The target was a RES domain-containing protein from the Cyanobacteriota/Melainabacteria group.

Target sequence: MLVYRICGARNSALDGEGSRLYGGRWNAPGRPAVYTSTHLSLAALEYLVHVDFDNLPVDLVWLKIEVPDAASIETFPGLKAPNERDAEAFGDDWLASERSLCLNVPSAVLSVERNVILNPIHSEMPNVSTLETNVFEFDDRLFKR

Starting minibinder sequence: MADDDDDSEEGRRRRRRRRFGGRRPRRLLAHLARDLASGDEDEIREAIENLEMVAEYDPEVAEYLIDELIEELQ

Co-folded model of the target and the binder:
């Protein structure tokens, strides 16, 4: 399956370092996790809701990532993301257990779509590959110019 | 604009908060504050190690975090 990630060019490794340092919705600081989306447009929307308009980062890239079809996947039940505390607790347990490579989760930003979190320490992680790395630019009209 | 010209400690702190206090740093701040106030030696040590890692990779974010932690833990 194909998944997508938008990040700074310096942070394009699939090692989860950014989320290890700062955490994410599904992981506390200290545990690496790789956040991806099922669509590039969802990845863009996910990035946009967290952007600091006073310090918009430059040098963005988007990654096209291949996860083998045989990869282990757990699906978080339900159509909507739980609150942040419950999502973090669930994600931390999933990461620590290493019970699957992928966690398919509802997007808190666009609930009809899913994000895919990868556990970078899972034994199947070496089978994940970045197929493409491309420059990404937001359309200027998104910033009301 | 007045914030950029204010050289007081409060003015510098406001500029750091505006520039480096995005959602990711604020999420980490909440975790650090909780762990440092926990009274648990292992949690406190891990929080300090995390702050040291941020200082190595994102030093201005670490300055923001330190400013905010001093405010919250007083």
């Amino acid at each position: 399956m194909l998944v997508y990630r938008i990040c700074g060019a310096r942070n394009s490794a699939l090692d989860g370092e950014g989320s290890r340092l700062y955490g994410g919705r599904w992981n506390a600081p200290g545990r690496p996790a790789v956040y991806t989306s099922t669509h590039l447009s969802l990845a863009a929307l996910e990035y946009l809701v967290h952007v600091d308009f006073d310090n918009l980062p430059v040098d963005l890239v988007w990654l096209k990532i291949e996860v083998p079809d045989a990869a282990s996947i757990e699906t978080f039940p339900g159509l909507k993301a739980p609150n942040e505390r419950d999502a973090e607790a669930f994600g931390d347990d999933w990461l620590a257990s290493e019970r699957s490579l992928c966690l398919n989760v509802p997007s808190a930003v666009l609930s009809v779509e899913r994000n895919v979190i990868l556990n970078p320490i899972h034994s199947e992680m070496p089978n994940v590959s970045t197929l493409e790395t491309n420059v990404f630019e937001f359309d200027d009209r998104l910033f009301k110019r | 604009m007045a914030d950029d010209d204010d050289d007081s400690e409060e003015g510098r702190r406001r500029r750091r908060r505006r520039r480096f206090g995005g959602r990711r740093p604020r999420r980490l701040l909440a975790h650090l504050a909780r762990d440092l106030a926990s009274g648990d030696e292992d949690e406190i040590r891990e929080a300090i190690e995390n702050l040291e890692m941020v200082a190595e990779y994102d030093p201005e974010v670490a300055e923001y975090l330190i400013d905010e932690l001093i405010e919250e833990l007083q």

All structures and outcomes here were computed predictions, and none was measured in an experiment.

## Mutant 1

The starting design, which served as the first working design, received S8D in a loop, R45E in helix 3 and I70R in helix 4. None of the old residues steadily touched the target. The prediction placed this mutant about level with the working design, and it was not kept. The new residues also made no steady contact, which probably explained the tolerance, although binder R19 lost its backbone hydrogen bond to target N55.

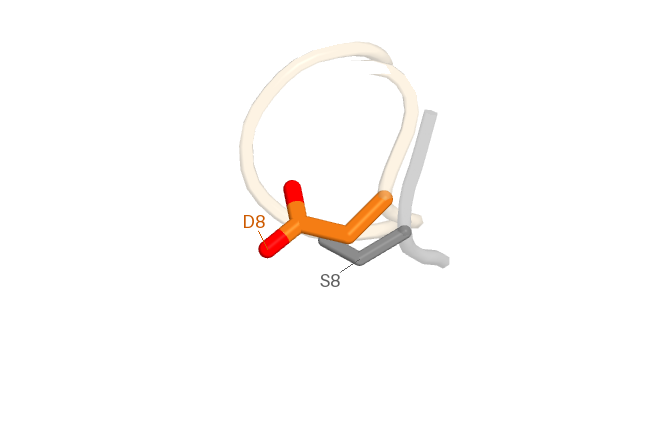
S8D, with no target residue near enough to draw; close-ups show old side chains in gray, new ones in orange and target residues in blue. Throughout, dashed lines are the polar contacts of just the one model drawn; some don't hold up in repeat predictions, and the text doesn't count them.

## Mutant 2

R23Y and L28E altered helix 2, where the old residues lay against target H50 and target Y22 and P29, respectively. N50W in helix 3 replaced a hydrogen-bond partner of the target L21 backbone. For predicted binding, the combination was very harmful. No reliable complex emerged, but putting a charge against two rings was one plausible cost.

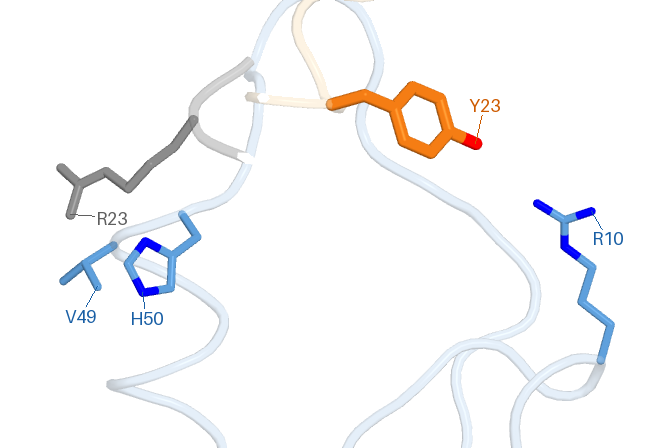
R23Y, overlaid on the earlier pose, with target R10, V49 and H50.

## Mutant 3

This mutant combined R18M, R23A, R24K and D58N. R18, in helix 1, had grazed target D52 and D54, and R23 had leaned on target H50. R24, in helix 2, had hydrogen-bonded to the target G18 backbone and rested on target Y22, to which loop residue D58 also hydrogen-bonded. With these replacements, the binder was expected to bind far worse. Its placement was too uncertain to reveal why.

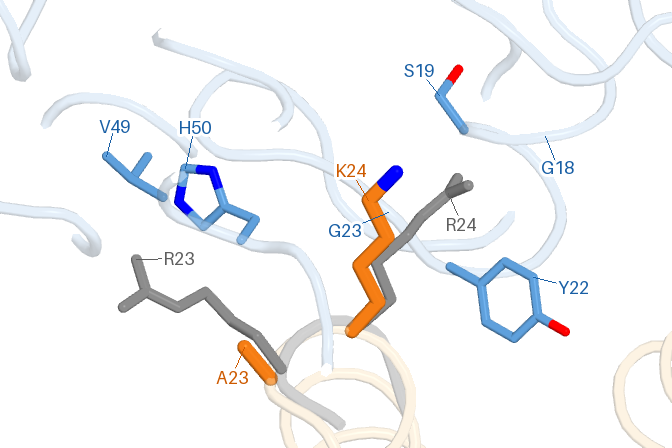
R24K and R23A with target G18, S19, Y22, G23, V49 and H50.

## Mutant 4

R24T and D58V changed two neighbors of target Y22. R27N replaced a helix 2 arginine that lay on target G24 and formed a salt bridge with target E84, while M53W replaced a helix 3 methionine against target R20 and L21. The set seemed to diminish modelled affinity greatly. The binding mode was unresolved, though a rigid tryptophan may have fitted poorly in place of flexible methionine.

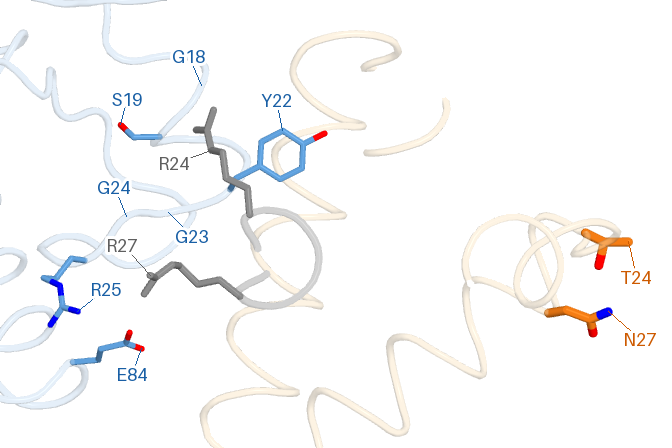
R24T and R27N, overlaid on the earlier pose, with target G18, S19, Y22, G23, G24, R25 and E84.

## Mutant 5

R24I came with H31I and V61L. R24 and helix 4 residue V61 had both touched target Y22. H31, in helix 2, had rested against target P29 and E88 and hydrogen-bonded to the latter. Following these replacements, the complex showed severely impaired predicted binding. No dependable contacts could be read, but isoleucine could not have supplied histidine's hydrogen bond.

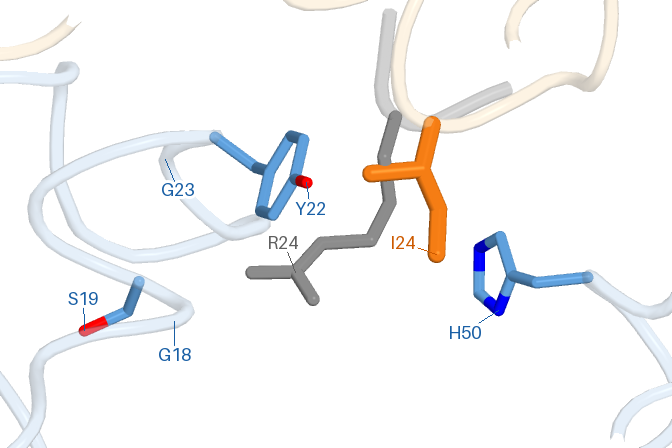
R24I with target G18, S19, Y22, G23 and H50.

## Mutant 6

R24A, R27Y and L28I changed the helix 2 face that met target G18, Y22, G24, P29 and E84. Y57L replaced a helix 3 tyrosine resting on target L21. With all four applied, predicted binding was greatly reduced.

A24 only brushed target Y22, while Y27 spread over target G23, G24 and R25. I28 kept leucine's partners and added a backbone hydrogen bond with target Y22, and L57 still met target L21. Binder R26 gained a salt bridge to target E84, and binder R19 lost its bond to target N55. These plentiful contacts did not explain so large a decline.

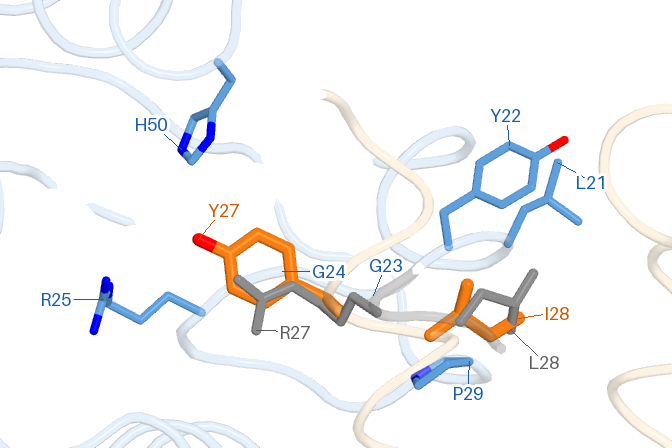
R27Y and L28I with target L21, Y22, G23, G24, R25, P29 and H50.

## Mutant 7

R23Q, R27H and L28I replaced residues touching target H50, G24, E84, Y22 and P29. V54E changed a helix 3 valine that also lay on target Y22. The calculation placed this mutant far below the working design. It yielded no trustworthy arrangement, though burying glutamate beside the tyrosine ring could have been costly.

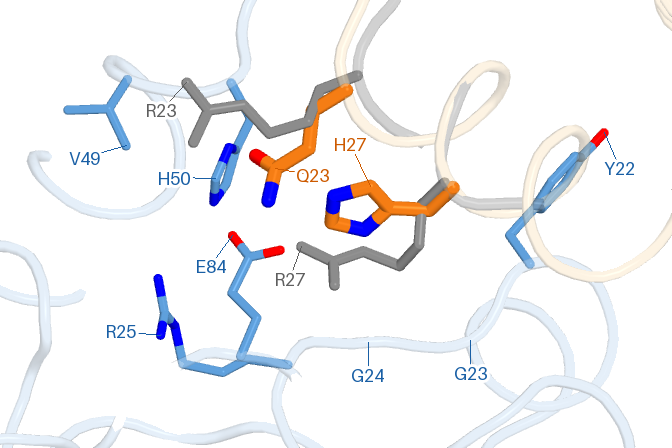
R23Q and R27H, overlaid on the earlier pose, with target Y22, G23, G24, R25, V49, H50 and E84.

## Mutant 8

R24L, P25M and D58Y all surrounded target Y22, which R24 had leaned on, helix 2 residue P25 had grazed and D58 had hydrogen-bonded. For modelled binding, the trio was strongly detrimental. The binder could not be placed with confidence, and crowding by the larger residues at 25 and 58 remained only a possibility.

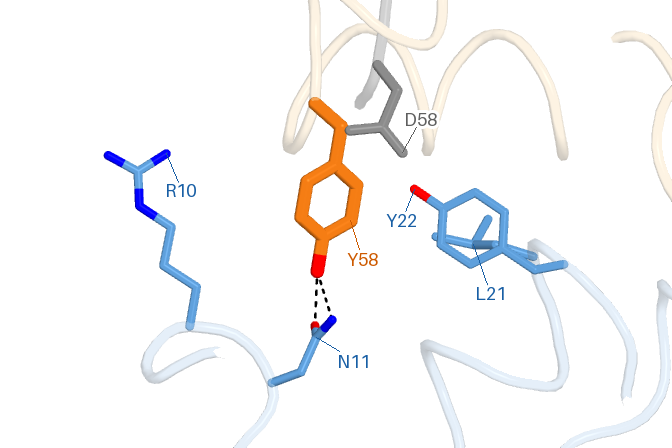
D58Y with target R10, N11, L21 and Y22.

## Mutant 9

R24F, N50I and D58V put hydrophobic side chains in place of residues that hydrogen-bonded to target G18, L21 and Y22, respectively. The resulting binder was predicted to bind much worse. No convincing complex formed in the model. Removing several polar contacts at once may have contributed, without showing that any one was essential.

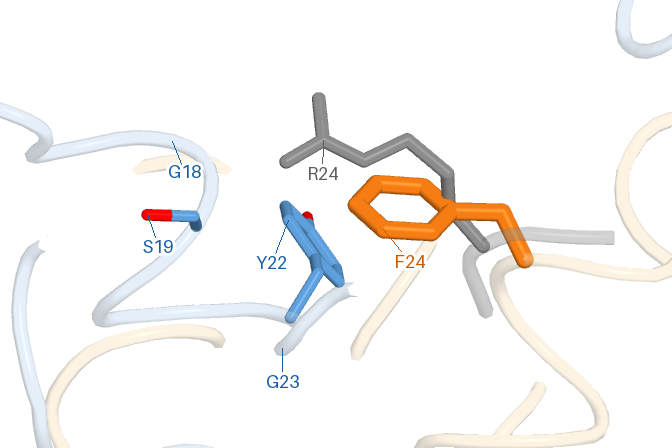
R24F, overlaid on the earlier pose, with target G18, S19, Y22 and G23.

## Mutant 10

The replacements were R18V, R23N, Y57R and D58S. The old residues had, in order, skimmed target D52 and D54, rested on target H50, covered target L21 and hydrogen-bonded to target Y22. Together the replacements seemed to diminish predicted affinity.

N23 lay against target H50 and gained a hydrogen bond to it, and R57 still touched target L21. However, V18 had no steady partner and S58 scarcely reached target Y22. The new bond apparently could not offset the other changes.

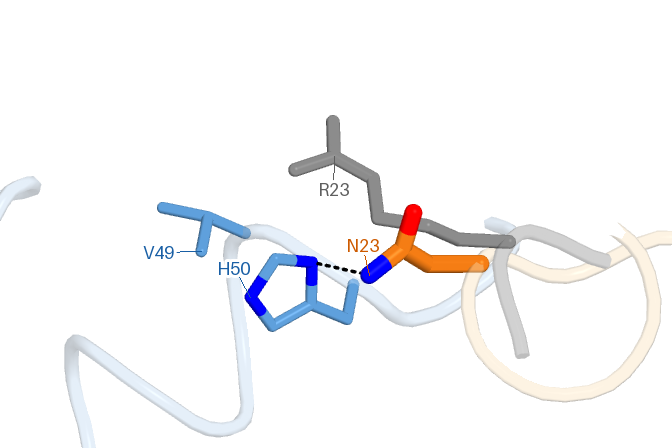
R23N with target V49 and H50.

## Mutant 11

R23Q, R27E, H31F and M53F changed the residues facing target H50, G24 and E84, P29 and E88, and R20 and L21, respectively. Following these replacements, computed binding was badly impaired. The pose was uncertain, but E27 might have repelled target E84, and phenylalanine offered no hydrogen bond to target E88.

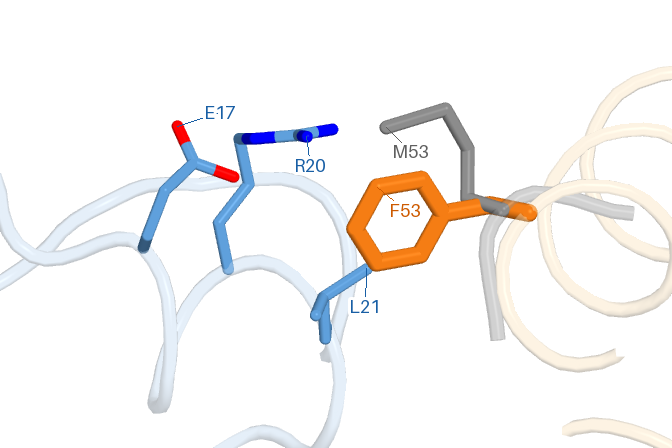
M53F, overlaid on the earlier pose, with target E17, R20 and L21.

## Mutant 12

D4E changed a loop residue with no steady contact. R23E, R24A and Y57A replaced large side chains that touched target H50, G18 and Y22, and L21, respectively. With these applied, predicted binding was enhanced, and the mutant became the working design.

E23 both lay against target H50 and hydrogen-bonded to it, a natural pairing of carboxylate and imidazole. A24 sat on target Y22, while A57 only grazed target L21. Binder R27 gained target G23 but lost its salt bridge, binder M53 loosened from target L21, and binder R19 lost its bond to target N55. Smaller side chains may have let the helices settle better. R24A had also appeared in mutant 6, so its value probably depended on the accompanying replacements.

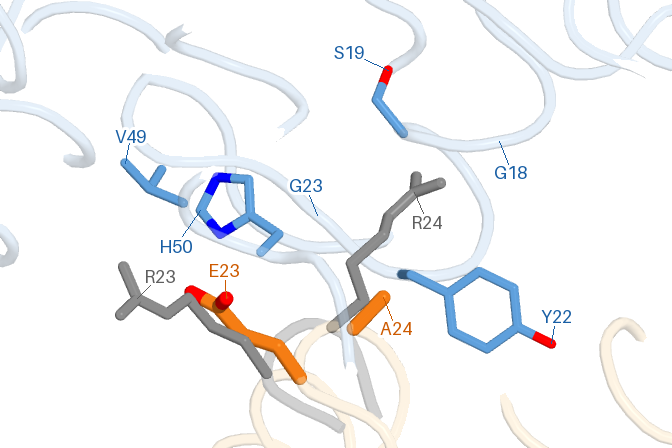
R23E and R24A with target G18, S19, Y22, G23, V49 and H50.

## Mutant 13

E23A replaced the glutamate hydrogen-bonded to target H50. It came with E9P, E46R and D67E, in helices 1, 3 and 4, where the old residues had no steady target contact. The prediction put this mutant above the working design, and all four replacements were carried forward.

A23 still touched target H50, without the hydrogen bond, and the other three stayed clear of the target. The contacts did not account for the gain, which might have arisen through the binder's own fold or charge.

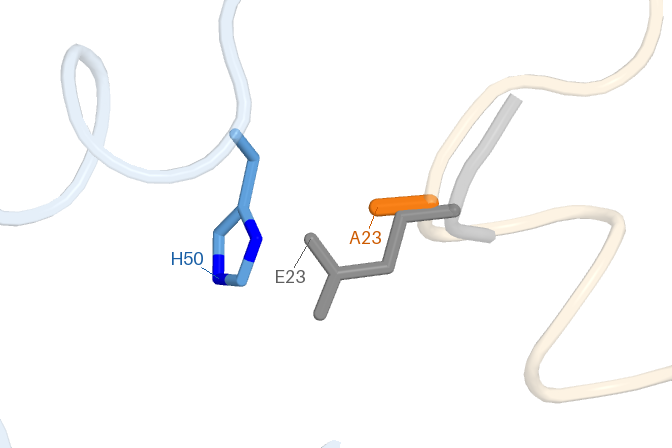
E23A with target H50.

## Mutant 14

R18M and M53L replaced residues that now lightly touched target D52 and N55, and target R20, L21 and G30, respectively. L28F and V54P changed two neighbors of target Y22, which also met target P29 and L21, respectively. For predicted binding, this set was highly damaging. No reliable pose remained; proline may have disrupted helix 3, and phenylalanine may have overfilled leucine's space.

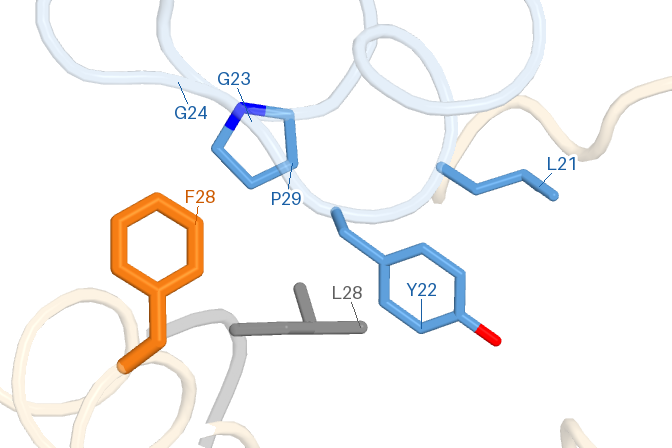
L28F, overlaid on the earlier pose, with target L21, Y22, G23, G24 and P29.

## Mutant 15

L28E, N50M and M53I came together. L28 had lain on target Y22 and P29, N50 now also rested on that proline, and M53 had skimmed target R20, L21 and G30. So altered, the binder was expected to bind far more weakly. Its position was unresolved. As in mutant 2, a charge at 28 probably suited the two rings poorly, though position 50 changed both times too.

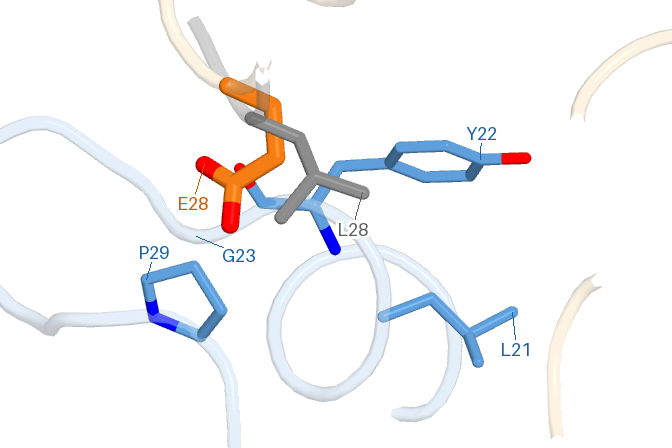
L28E, overlaid on the earlier pose, with target L21, Y22, G23 and P29.

## Mutant 16

L28W and N50V altered two residues against target P29, with L28 also touching target Y22. A57K lengthened an alanine now resting on target L21. The combination seemed to cut predicted affinity sharply. The model gave no firm placement, but tryptophan may have been too bulky for a site fitted to leucine.

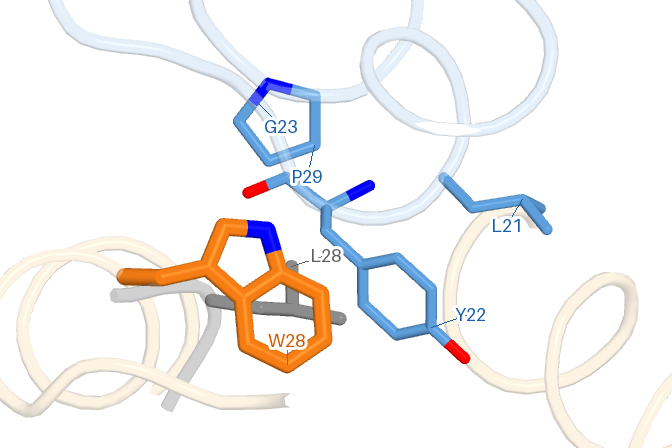
L28W with target L21, Y22, G23 and P29.

## Mutant 17

R27F, N50F and A57G replaced the residues lying on target G23 and G24, P29, and L21, respectively. Following these replacements, the complex showed much poorer modelled binding. Its geometry was uncertain. The aromatic rings may have fitted badly against the target loops, and glycine may have destabilized helix 3.

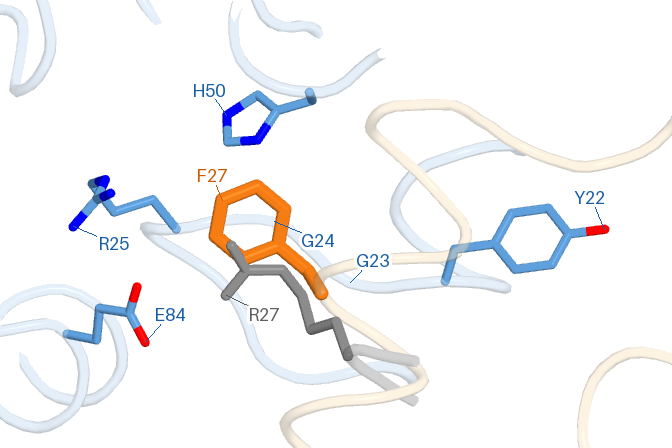
R27F with target Y22, G23, G24, R25, H50 and E84.

## Mutant 18

P25H, R27M, A57M and V61P were combined. P25 had brushed target Y22 and V61 had rested on it, while R27 had covered target G23 and G24, and A57 had met target L21. With these applied, expected binding fell steeply. No credible pose was found, though proline in helix 4 was a plausible source of distortion.

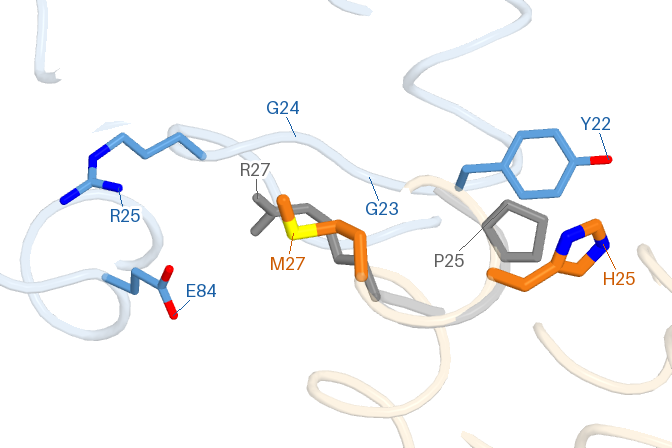
R27M and P25H with target Y22, G23, G24, R25 and E84.

## Mutant 19

A23E restored glutamate at a position touching target H50. V54A shortened a valine against target L21 and Y22, and V61L lengthened one against target Y22. The calculation placed this mutant above the working design, and it was adopted.

E23 regained the hydrogen bond to target H50. A54 only skimmed target L21, while L61 reached both L21 and Y22. Binder P25 settled onto target Y22 and binder M53 onto target R20 and L21, although binder D58 lost its hydrogen bond. Shrinking one side chain while enlarging another may have improved the fit. V61L had also been part of mutant 5, so leucine alone did not guarantee a gain.

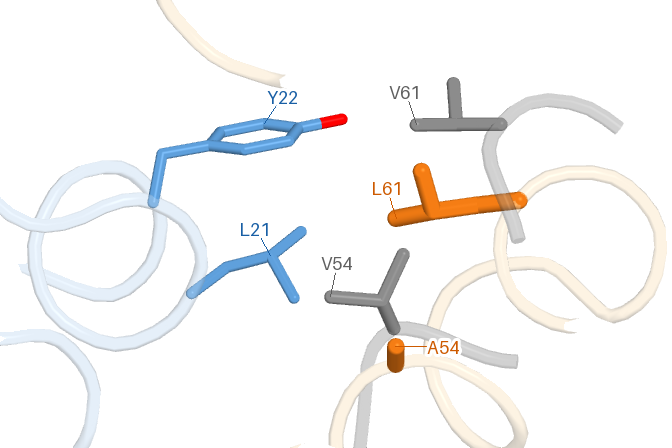
V61L and V54A with target L21 and Y22.

## What the predictions favored

Mutant 19 was the best design overall, with a confidently modelled interface and far better predicted binding than the start. It carried D4E, E9P, R23E, R24A, E46R, V54A, Y57A, V61L and D67E.

Final sequence: MADEDDDSPEGRRRRRRRRFGGEAPRRLLAHLARDLASGDEDEIRRAIENLEMAAEADPELAEYLIEELIEELQ

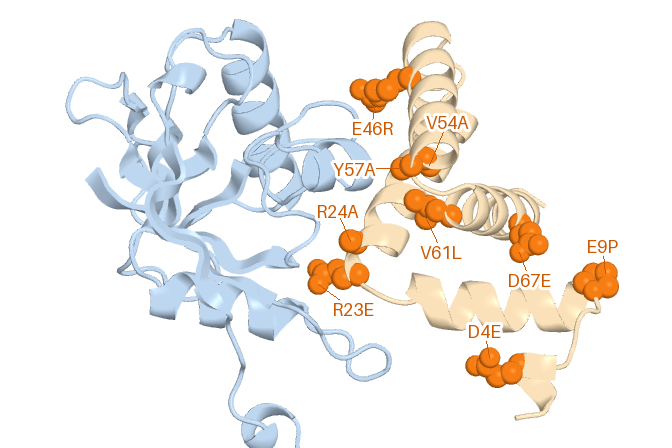
The final complex, with the target in pale blue, the binder in pale orange and side chains that differ from the start as orange spheres.

The predictions favored a close, largely nonpolar fit around target L21, Y22 and P29. Binder A24, P25, L28 and L61 surrounded the tyrosine, M53, A57 and L61 met the leucine, and L28, H31 and N50 covered the proline. Small residues at 24, 54 and 57 suited this arrangement, and the original hydrogen bonds from R24 and D58 were dispensable.

Around that center, the favored design had arginine at 27 lying along target G23 and G24, histidine at 31 hydrogen-bonded to target E88, and glutamate at 23 hydrogen-bonded to target H50, although alanine also served at 23. Binder R18 and G22 added backbone hydrogen bonds to target N55 and D52.

The predictions argued for retaining R27, L28, H31, N50 and M53, since every mutant that changed any of them fared far worse. They discouraged charge or aromatic bulk at 28, hydrophobic replacements at 50, and proline at 54 or 61. Because replacements always came in groups, these were patterns across mutants, and no single residue's contribution was established.